Sequence variants of a minibinder against mercuric reductase

Target, mercuric reductase: MSTVTTLGVTGMTCANCVAHVTEELEKIDGVEQVMTVLEEGGESEVTVFSDEPLDEDALRAAVAEAGDDYAVASVEIQPDALAAQQAEQAPARQAAHDHAARDGDAG

Starting binder: SNHLKKLVMKVTFTVTVEVGGRTYTFYTEVVAGREAPPGSEEAERELERNFMRNMARIPENIRYVVNRLKARQ

Predicted complex (target, then binder):
């Protein structure tokens, strides 16, 4: 029963930036793990794993606390990400169950 | 001093993954922390247990991120 929140974050340019953002996000109660794919000069994907959905305002505040240059461009919440991942593995070899509403991506 | 002391275990990772001919680098870490009296063996065992539980989540969480990257191809 894992929740995954994916943040699009701009302004991160190096590993130290990622470490600072990670540290601030980890201070939020309920955050179990943070994984970041750094896209220098673009929108980095920060994935936050937790047991329960997190407060979006807390997430934005944590990123802002890490540095003035960082901005949250998007927030996508997947409240049952583990169940979705396991279902994808079993029945859908070509993502037959994939639809935008499950990701929270409205495009 | 008899007051509580902050105990922390932290490991940082740089994980490199090739997906669809592209290479992505993840930054992640595993951290566990608690406050406990200094020298408490019970608190250290609990900290290590929590740390290892969080470590055990790494493969599943990497798989989640990799699957998202594959879906964006």
């Amino acid at each position: 029963m894992s929740t995954v929140t994916t943040l699009g974050v701009t302004g991160m340019t190096c590993a130290n930036c990622v470490a600072h953002v990670t540290e601030e996000l980890e201070k939020i109660d309920g955050v179990e793990q943070v994984m970041t794919v750094l896209e220098e000069g673009g929108e980095s994907e920060v994935t936050v794993f937790s047991d329960e959905p997190l407060d979006e305002d807390a997430l934005r505040a944590a990123v802002a606390e890490a540095g003035d240059d960082y901005a949250v461009a998007s927030v996508e919440i997947q409240p049952d990400a583990l169940a979705a991942q396991q279902a994808e593995q079993a029945p859908a070899r070509q993502a037959a169950h994939d639809h935008a509403a499950r990701d929270g991506d409205a495009g | 001093s008899n007051h509580l002391k902050k105990l922390v275990m932290k490991v940082t990772f740089t994980v490199t993954v090739e997906v669809g001919g592209r290479t992505y680098t993840f930054y992640t870490e595993v951290v566990a922390g608690r406050e406990a009296p200094p020298g408490s063996e019970e608190a250290e065992r609990e900290l290590e247990r929590n740390f290892m539980r969080n470590m055990a989540r790494i493969p599943e969480n990497i798989r989640y991120v990799v699957n998202r990257l594959k879906a964006r191809q």

All structures and effects of sequence changes described here are computed predictions, not measurements.

1. The starting binder is the first reference. K6R alters a lysine on its first strand that has no steady contact with the target. Does this mutant retain, exceed or fall short of the reference's binding? Prediction: it retains it. Arginine finds no lasting partner either, which probably explains why exchanging one positive side chain for another matters little here. The reference is unchanged.

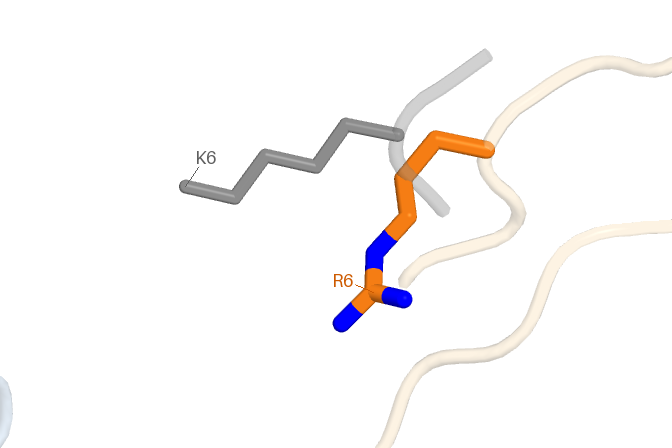
K6R, with no target residue near enough to draw; close-ups show old side chains in gray, new ones in orange and target residues in blue. Here and below, any dashes link polar atoms that lie close in one sampled model; only those that persist from model to model count as bonds in the text.

2. T28P replaces a second-strand threonine that hydrogen-bonds to the backbone of target V34 and rests against M35, while I58V shortens a helix residue touching target Q33. Is binding better after these substitutions, or not? Prediction: it is worse. Proline keeps the M35 contact but cannot donate a hydrogen bond, and valine only grazes the target. Binder Y27 also loses its backbone bond to target T36, suggesting disturbed strand pairing. Neither substitution is kept.

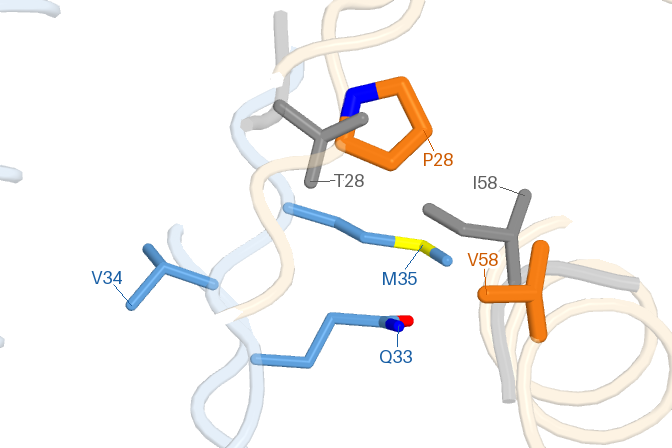
T28P and I58V beside target Q33, V34 and M35.

3. R57, on the binder's helix, forms salt bridges with target E32 and D51. Would R57K be a step backward? Prediction: no, more like standing still. Lysine bridges only to E32, so the D51 pairing appears dispensable. The reference keeps its arginine.

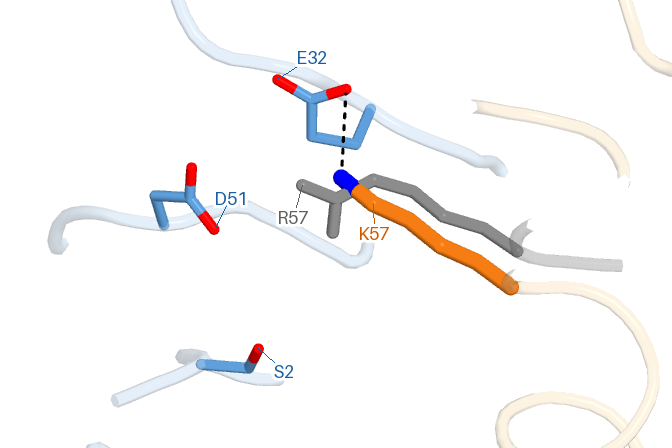
R57K with target S2, E32 and D51.

4. T28P now comes alone, removing the threonine that contacts target V34 and M35. Is it deleterious to binding? Prediction: yes, deleterious. Proline still lies against M35, but the hydrogen bond to V34 is gone. Its ring also restricts the backbone and removes an amide hydrogen, which probably suits this strand poorly. The mutant is dropped.

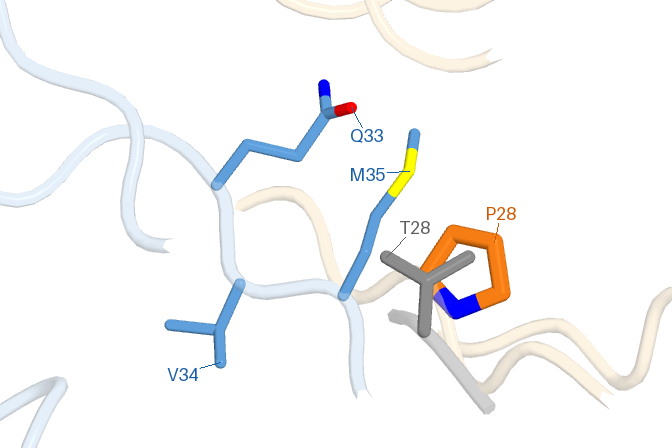
T28P with target Q33, V34 and M35.

5. V30M changes a strand residue that grazes target Q33, and R63A, Y64F and R68P change the helix. There, R63 touches target Q85 and Q89, Y64 nestles among target V4, T47, F49, A81 and Q85, and R68 pairs with target E45. Suppose all four are introduced: what happens to binding? Prediction: it probably weakens greatly. The binder shifts position, F64 lacks the T47 and F49 contacts, and the other new residues hold no steady contact. A helix-distorting proline is a plausible contributor, but the effects cannot be separated. None is kept.

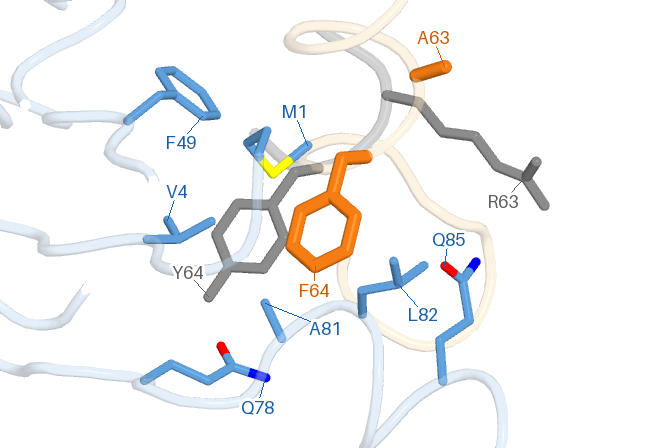
Y64F and R63A with target residues including V4, F49, A81 and Q85.

6. N54, on the binder's helix, only brushes target Q33. What is your best estimate: does N54Y strengthen, weaken or preserve binding? Prediction: it weakens it greatly. The mutant cannot be placed reliably on the target, leaving no contacts to interpret. There may be too little room for an aromatic ring, and asparagine stays.

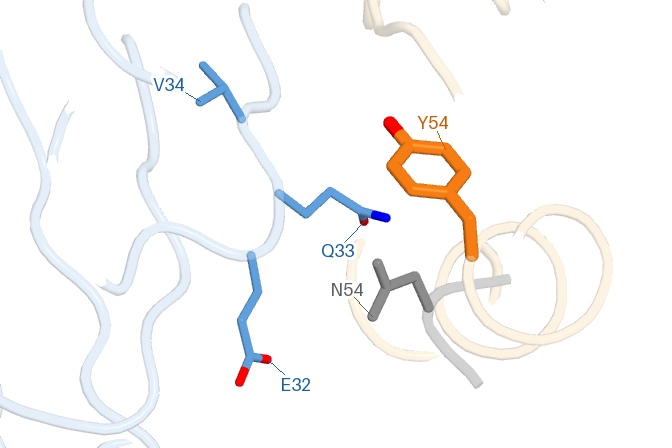
N54Y near target E32, Q33 and V34.

7. F26Y adds a hydroxyl to a second-strand ring touching target V37, and Y64A removes the helix ring that lies against target V4, T47 and F49. Does the pair retain, exceed or fall short of the reference's binding? Prediction: it falls far short. No dependable binding arrangement emerges. Losing the broad packing of Y64 is a likely cause, although the added hydroxyl could contribute. Both are discarded.

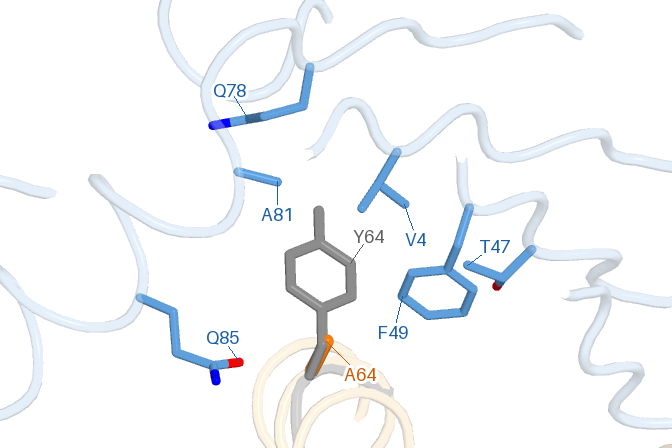
Y64A laid onto the earlier design's pose, with target residues including V4, T47 and F49.

8. On the strand, T25Y replaces a residue skimming target T36 to L38, and E29K reverses a charge beside target T22 and E26. On the helix, R57Y removes the partner of target E32 and D51, and N61P replaces a residue contacting target Q33, M35 and F49. Is binding better afterward, or not? Prediction: it is much worse. The binder's placement is too uncertain to read. Lysine might suit the acidic E26, but a helical proline or the added bulk could outweigh that. The reference stands.

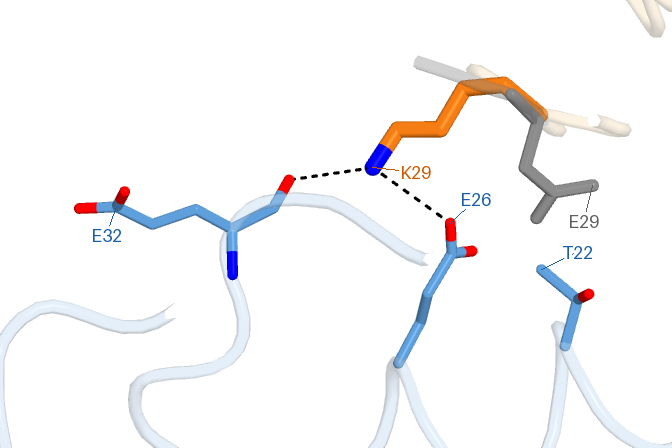
E29K with target T22, E26 and E32.

9. T25I changes the strand residue near target T36 to L38. It comes with N61S at the hydrogen bond to target Q33, I62V against target M35, and R63Q against target Q85 and Q89. Would this set be a step backward? Prediction: no, binding stays about level. Serine preserves the Q33 bond and a contact with target F49, I25 and V62 touch only lightly, and Q63 has no steady partner. Contacts gained elsewhere, including a salt bridge from binder K10 to target E26, may offset the losses. The set is not adopted.

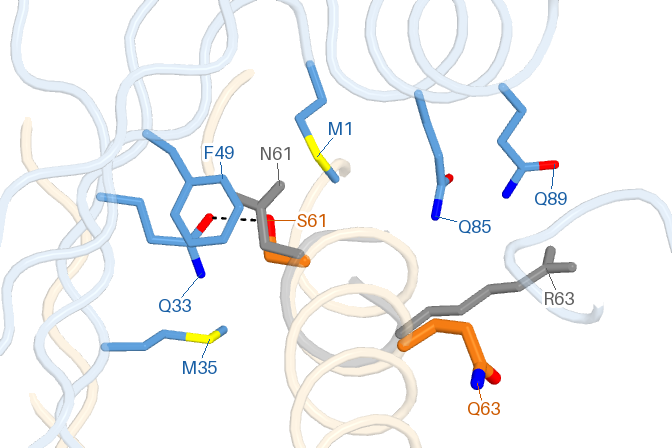
N61S and R63Q with target residues including Q33, M35, F49, Q85 and Q89.

10. F26I exchanges the second-strand ring resting on target V37 for a smaller, branched side chain. Is it deleterious to binding? Prediction: no, it is highly advantageous. Isoleucine settles against target M35, while binder L69 takes up contact with V37. Beta-branched residues favor strands, and the smaller shape may let strand and helix fit more closely around this hydrophobic patch. This mutant becomes the reference.

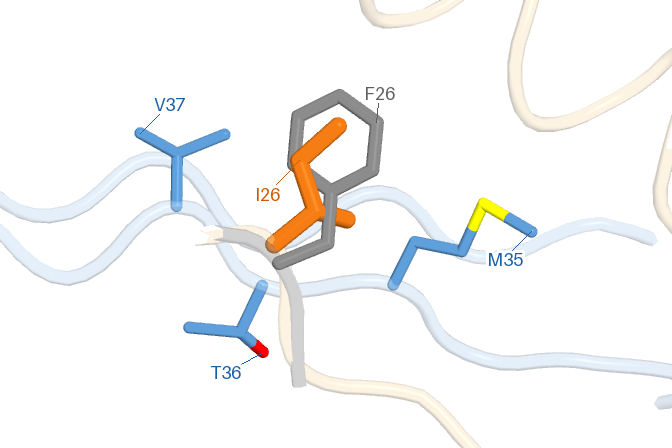
F26I with target M35, T36 and V37.

11. Binder Y24, on the second strand, also leans on target V37. Suppose Y24M is introduced: what happens to binding? Prediction: it probably weakens. Methionine makes no lasting contact, and binder R22 and R72 both lose salt bridges to target E39. The rigid ring may help organize this end of the interface, and it is retained.

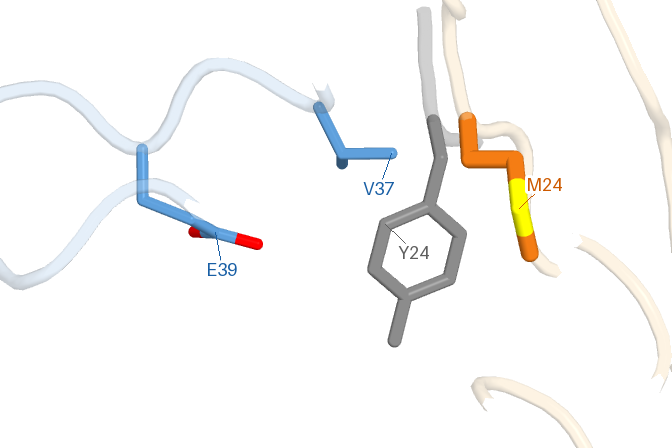
Y24M with target V37 and E39.

12. In the current reference, helix residue R68 touches target T6 and forms salt bridges with E45 and E76. Would you estimate that R68Y strengthens, weakens or preserves binding? Prediction: it weakens it. Tyrosine still contacts T6 and E45 and hydrogen-bonds to E76, so the missing positive charge is the likely cost beside these glutamates. Arginine stays.

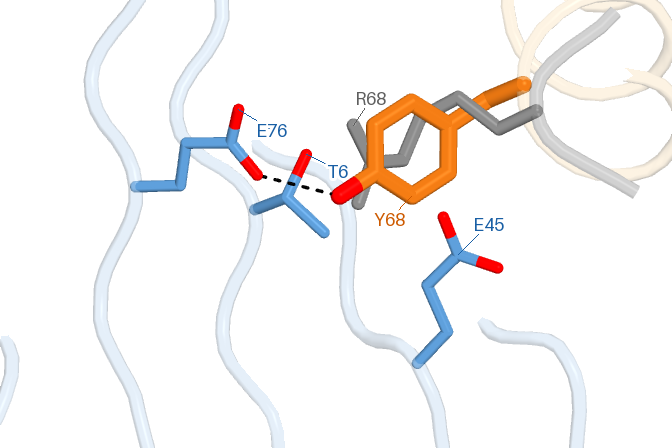
R68Y with target T6, E45 and E76.

13. On the second strand, R22H replaces an arginine paired with target E39, and Y27W enlarges a ring touching target A15, V18 and L38. Does this mutant retain, exceed or fall short of the reference's binding? Prediction: it retains it. Histidine loses the salt bridge, while tryptophan covers target V18, A19, T22 and L38 and keeps the backbone bond to T36. The effects may each be small or may cancel. Neither is carried forward.

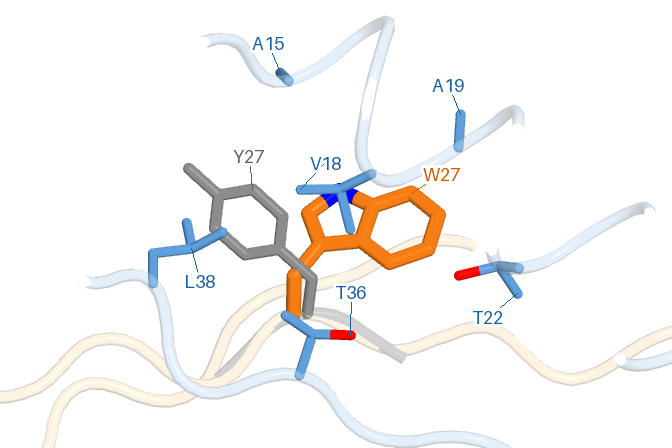
Y27W with target A15, V18, A19, T22, T36 and L38.

14. T28H, N61I and I62F replace three residues around target M35, the first two also hydrogen-bonded to target V34 and Q33, respectively. Y64Q removes the ring against target V4, T47 and F49. Is binding better after all four, or not? Prediction: it is far worse. H28 and I61 still touch M35 but lose those hydrogen bonds, and F62 and Q64 have no steady contacts. The helix probably loses much of its grip, though no single substitution can be blamed. All are rejected.

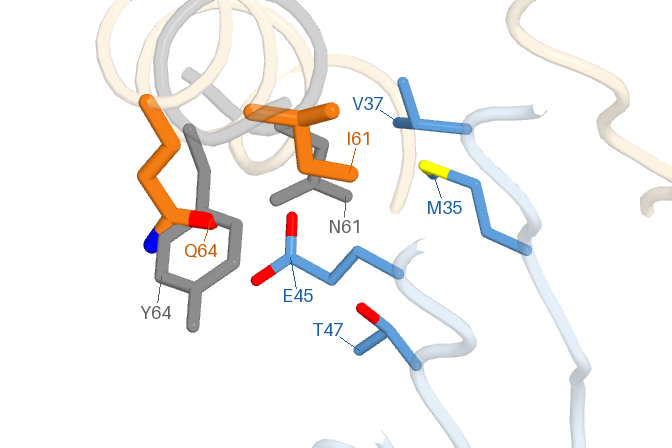
Y64Q and N61I, with the old binder laid onto the new pose, beside target M35, V37, E45 and T47.

15. Y27V shrinks the strand residue that lies against target A15, V18 and L38. Would this be a step backward? Prediction: no, more a step sideways. Valine keeps only the V18 contact and the backbone bond to target T36, suggesting that a large ring is optional here. The reference keeps tyrosine.

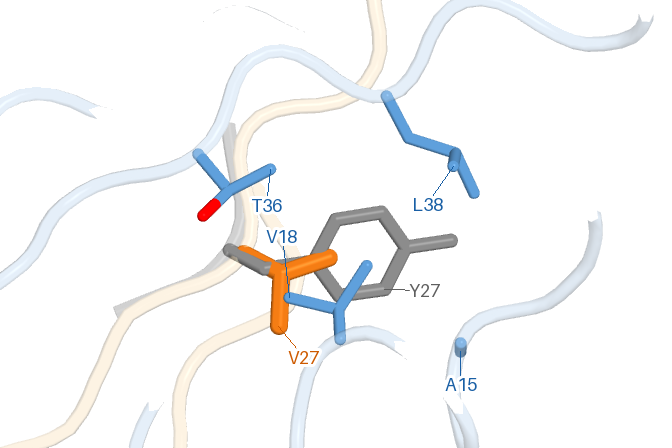
Y27V with target A15, V18, T36 and L38.

16. E29S removes a strand glutamate that touches target T22 and sits near the similarly charged E26. V65L enlarges a helix residue against target M35 and T47. Is the pair deleterious to binding? Prediction: no, it is advantageous. Serine hydrogen-bonds to E26 and pairs its backbone with target V34, binder K10 gains a salt bridge to E26, and leucine keeps valine's partners. Relief of charge repulsion is a plausible explanation, although neither substitution is tested alone. Both enter the reference.

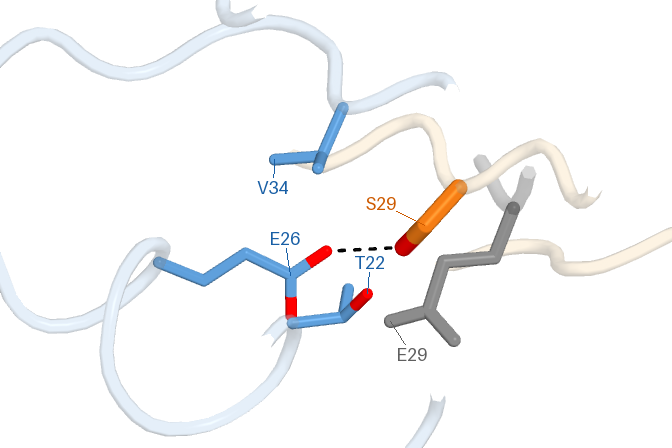
E29S with target T22, E26 and V34.

17. Y27T puts a small polar residue in place of the ring touching target A15, V18 and L38, and V30L enlarges a strand residue now resting on target Q33. Suppose both are introduced: what happens to binding? Prediction: it probably weakens. Threonine retains V18 and the backbone bond to target T36, and leucine retains Q33, but binder V31 stops packing against target E32. A hydroxyl may suit the hydrophobic site poorly, or leucine may unsettle the strand; the contacts do not decide. Neither is kept.

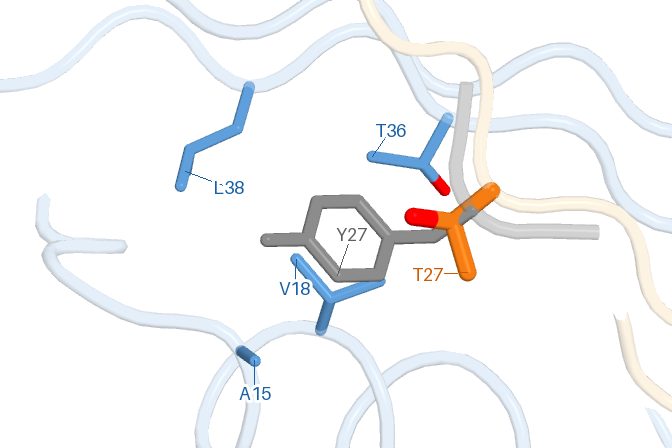
Y27T with target A15, V18, T36 and L38.

18. G33K adds a side chain at a strand position with no steady target contact. On the helix, R57K changes the partner of target E32 and D51, I58V trims a residue grazing target Q33 and M35, and L65V restores valine beside target M35 and T47. By your estimate, do these strengthen, weaken or preserve binding? Prediction: they strengthen it. K33 hydrogen-bonds to the backbone of target E26, K57 keeps E32, V58 remains a light contact, and V65 keeps M35. Binder Y64 also gains packing against target T47, as R68 does against T6 and E45. The new lysine bond may help, but the credit belongs to the group, which is carried forward.

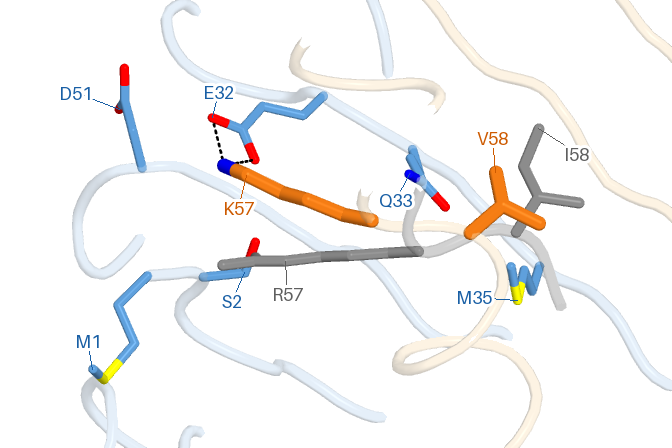
R57K and I58V with target residues including E32, Q33, M35 and D51.

This last mutant is the best design overall. It differs from the start by F26I, E29S, G33K, R57K and I58V, and is predicted to bind far better, with a confidently modelled interface.

Final binder: SNHLKKLVMKVTFTVTVEVGGRTYTIYTSVVAKREAPPGSEEAERELERNFMRNMAKVPENIRYVVNRLKARQ

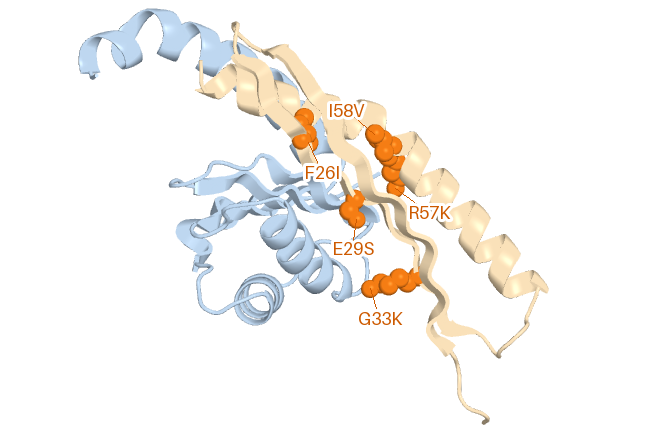
The final complex, with the target pale blue, the binder pale orange and side chains that differ from the start as orange spheres.

The predictions favor a binder that lays a strand alongside the target's, with backbone bonds from binder positions 27, 29 and 31 to target T36, V34 and E32. Hydrophobic side chains cover the neighboring surface: binder I26, I62 and V65 meet target M35, and binder L69 meets V37. Isoleucine in place of phenylalanine at 26 is the clearest single gain, while 27 accepts an aromatic ring or valine. On the helix, the favored designs keep tyrosine at 64 against target V4, T47 and F49, and a small hydrogen-bonding residue at 61 for target Q33, though both positions are varied only in combinations.

Around this core the target is acidic. The favored pattern places positive binder residues at 68 for target E45 and E76, at 57 for E32, at 10 and 33 near E26, and at 22 and 72 for E39, with neutral serine replacing glutamate at 29. The predictions argue against proline in the pairing strand and probably in the helix, against a bulky ring at binder position 54, and against giving up the tyrosine at 24 or the charge at 68.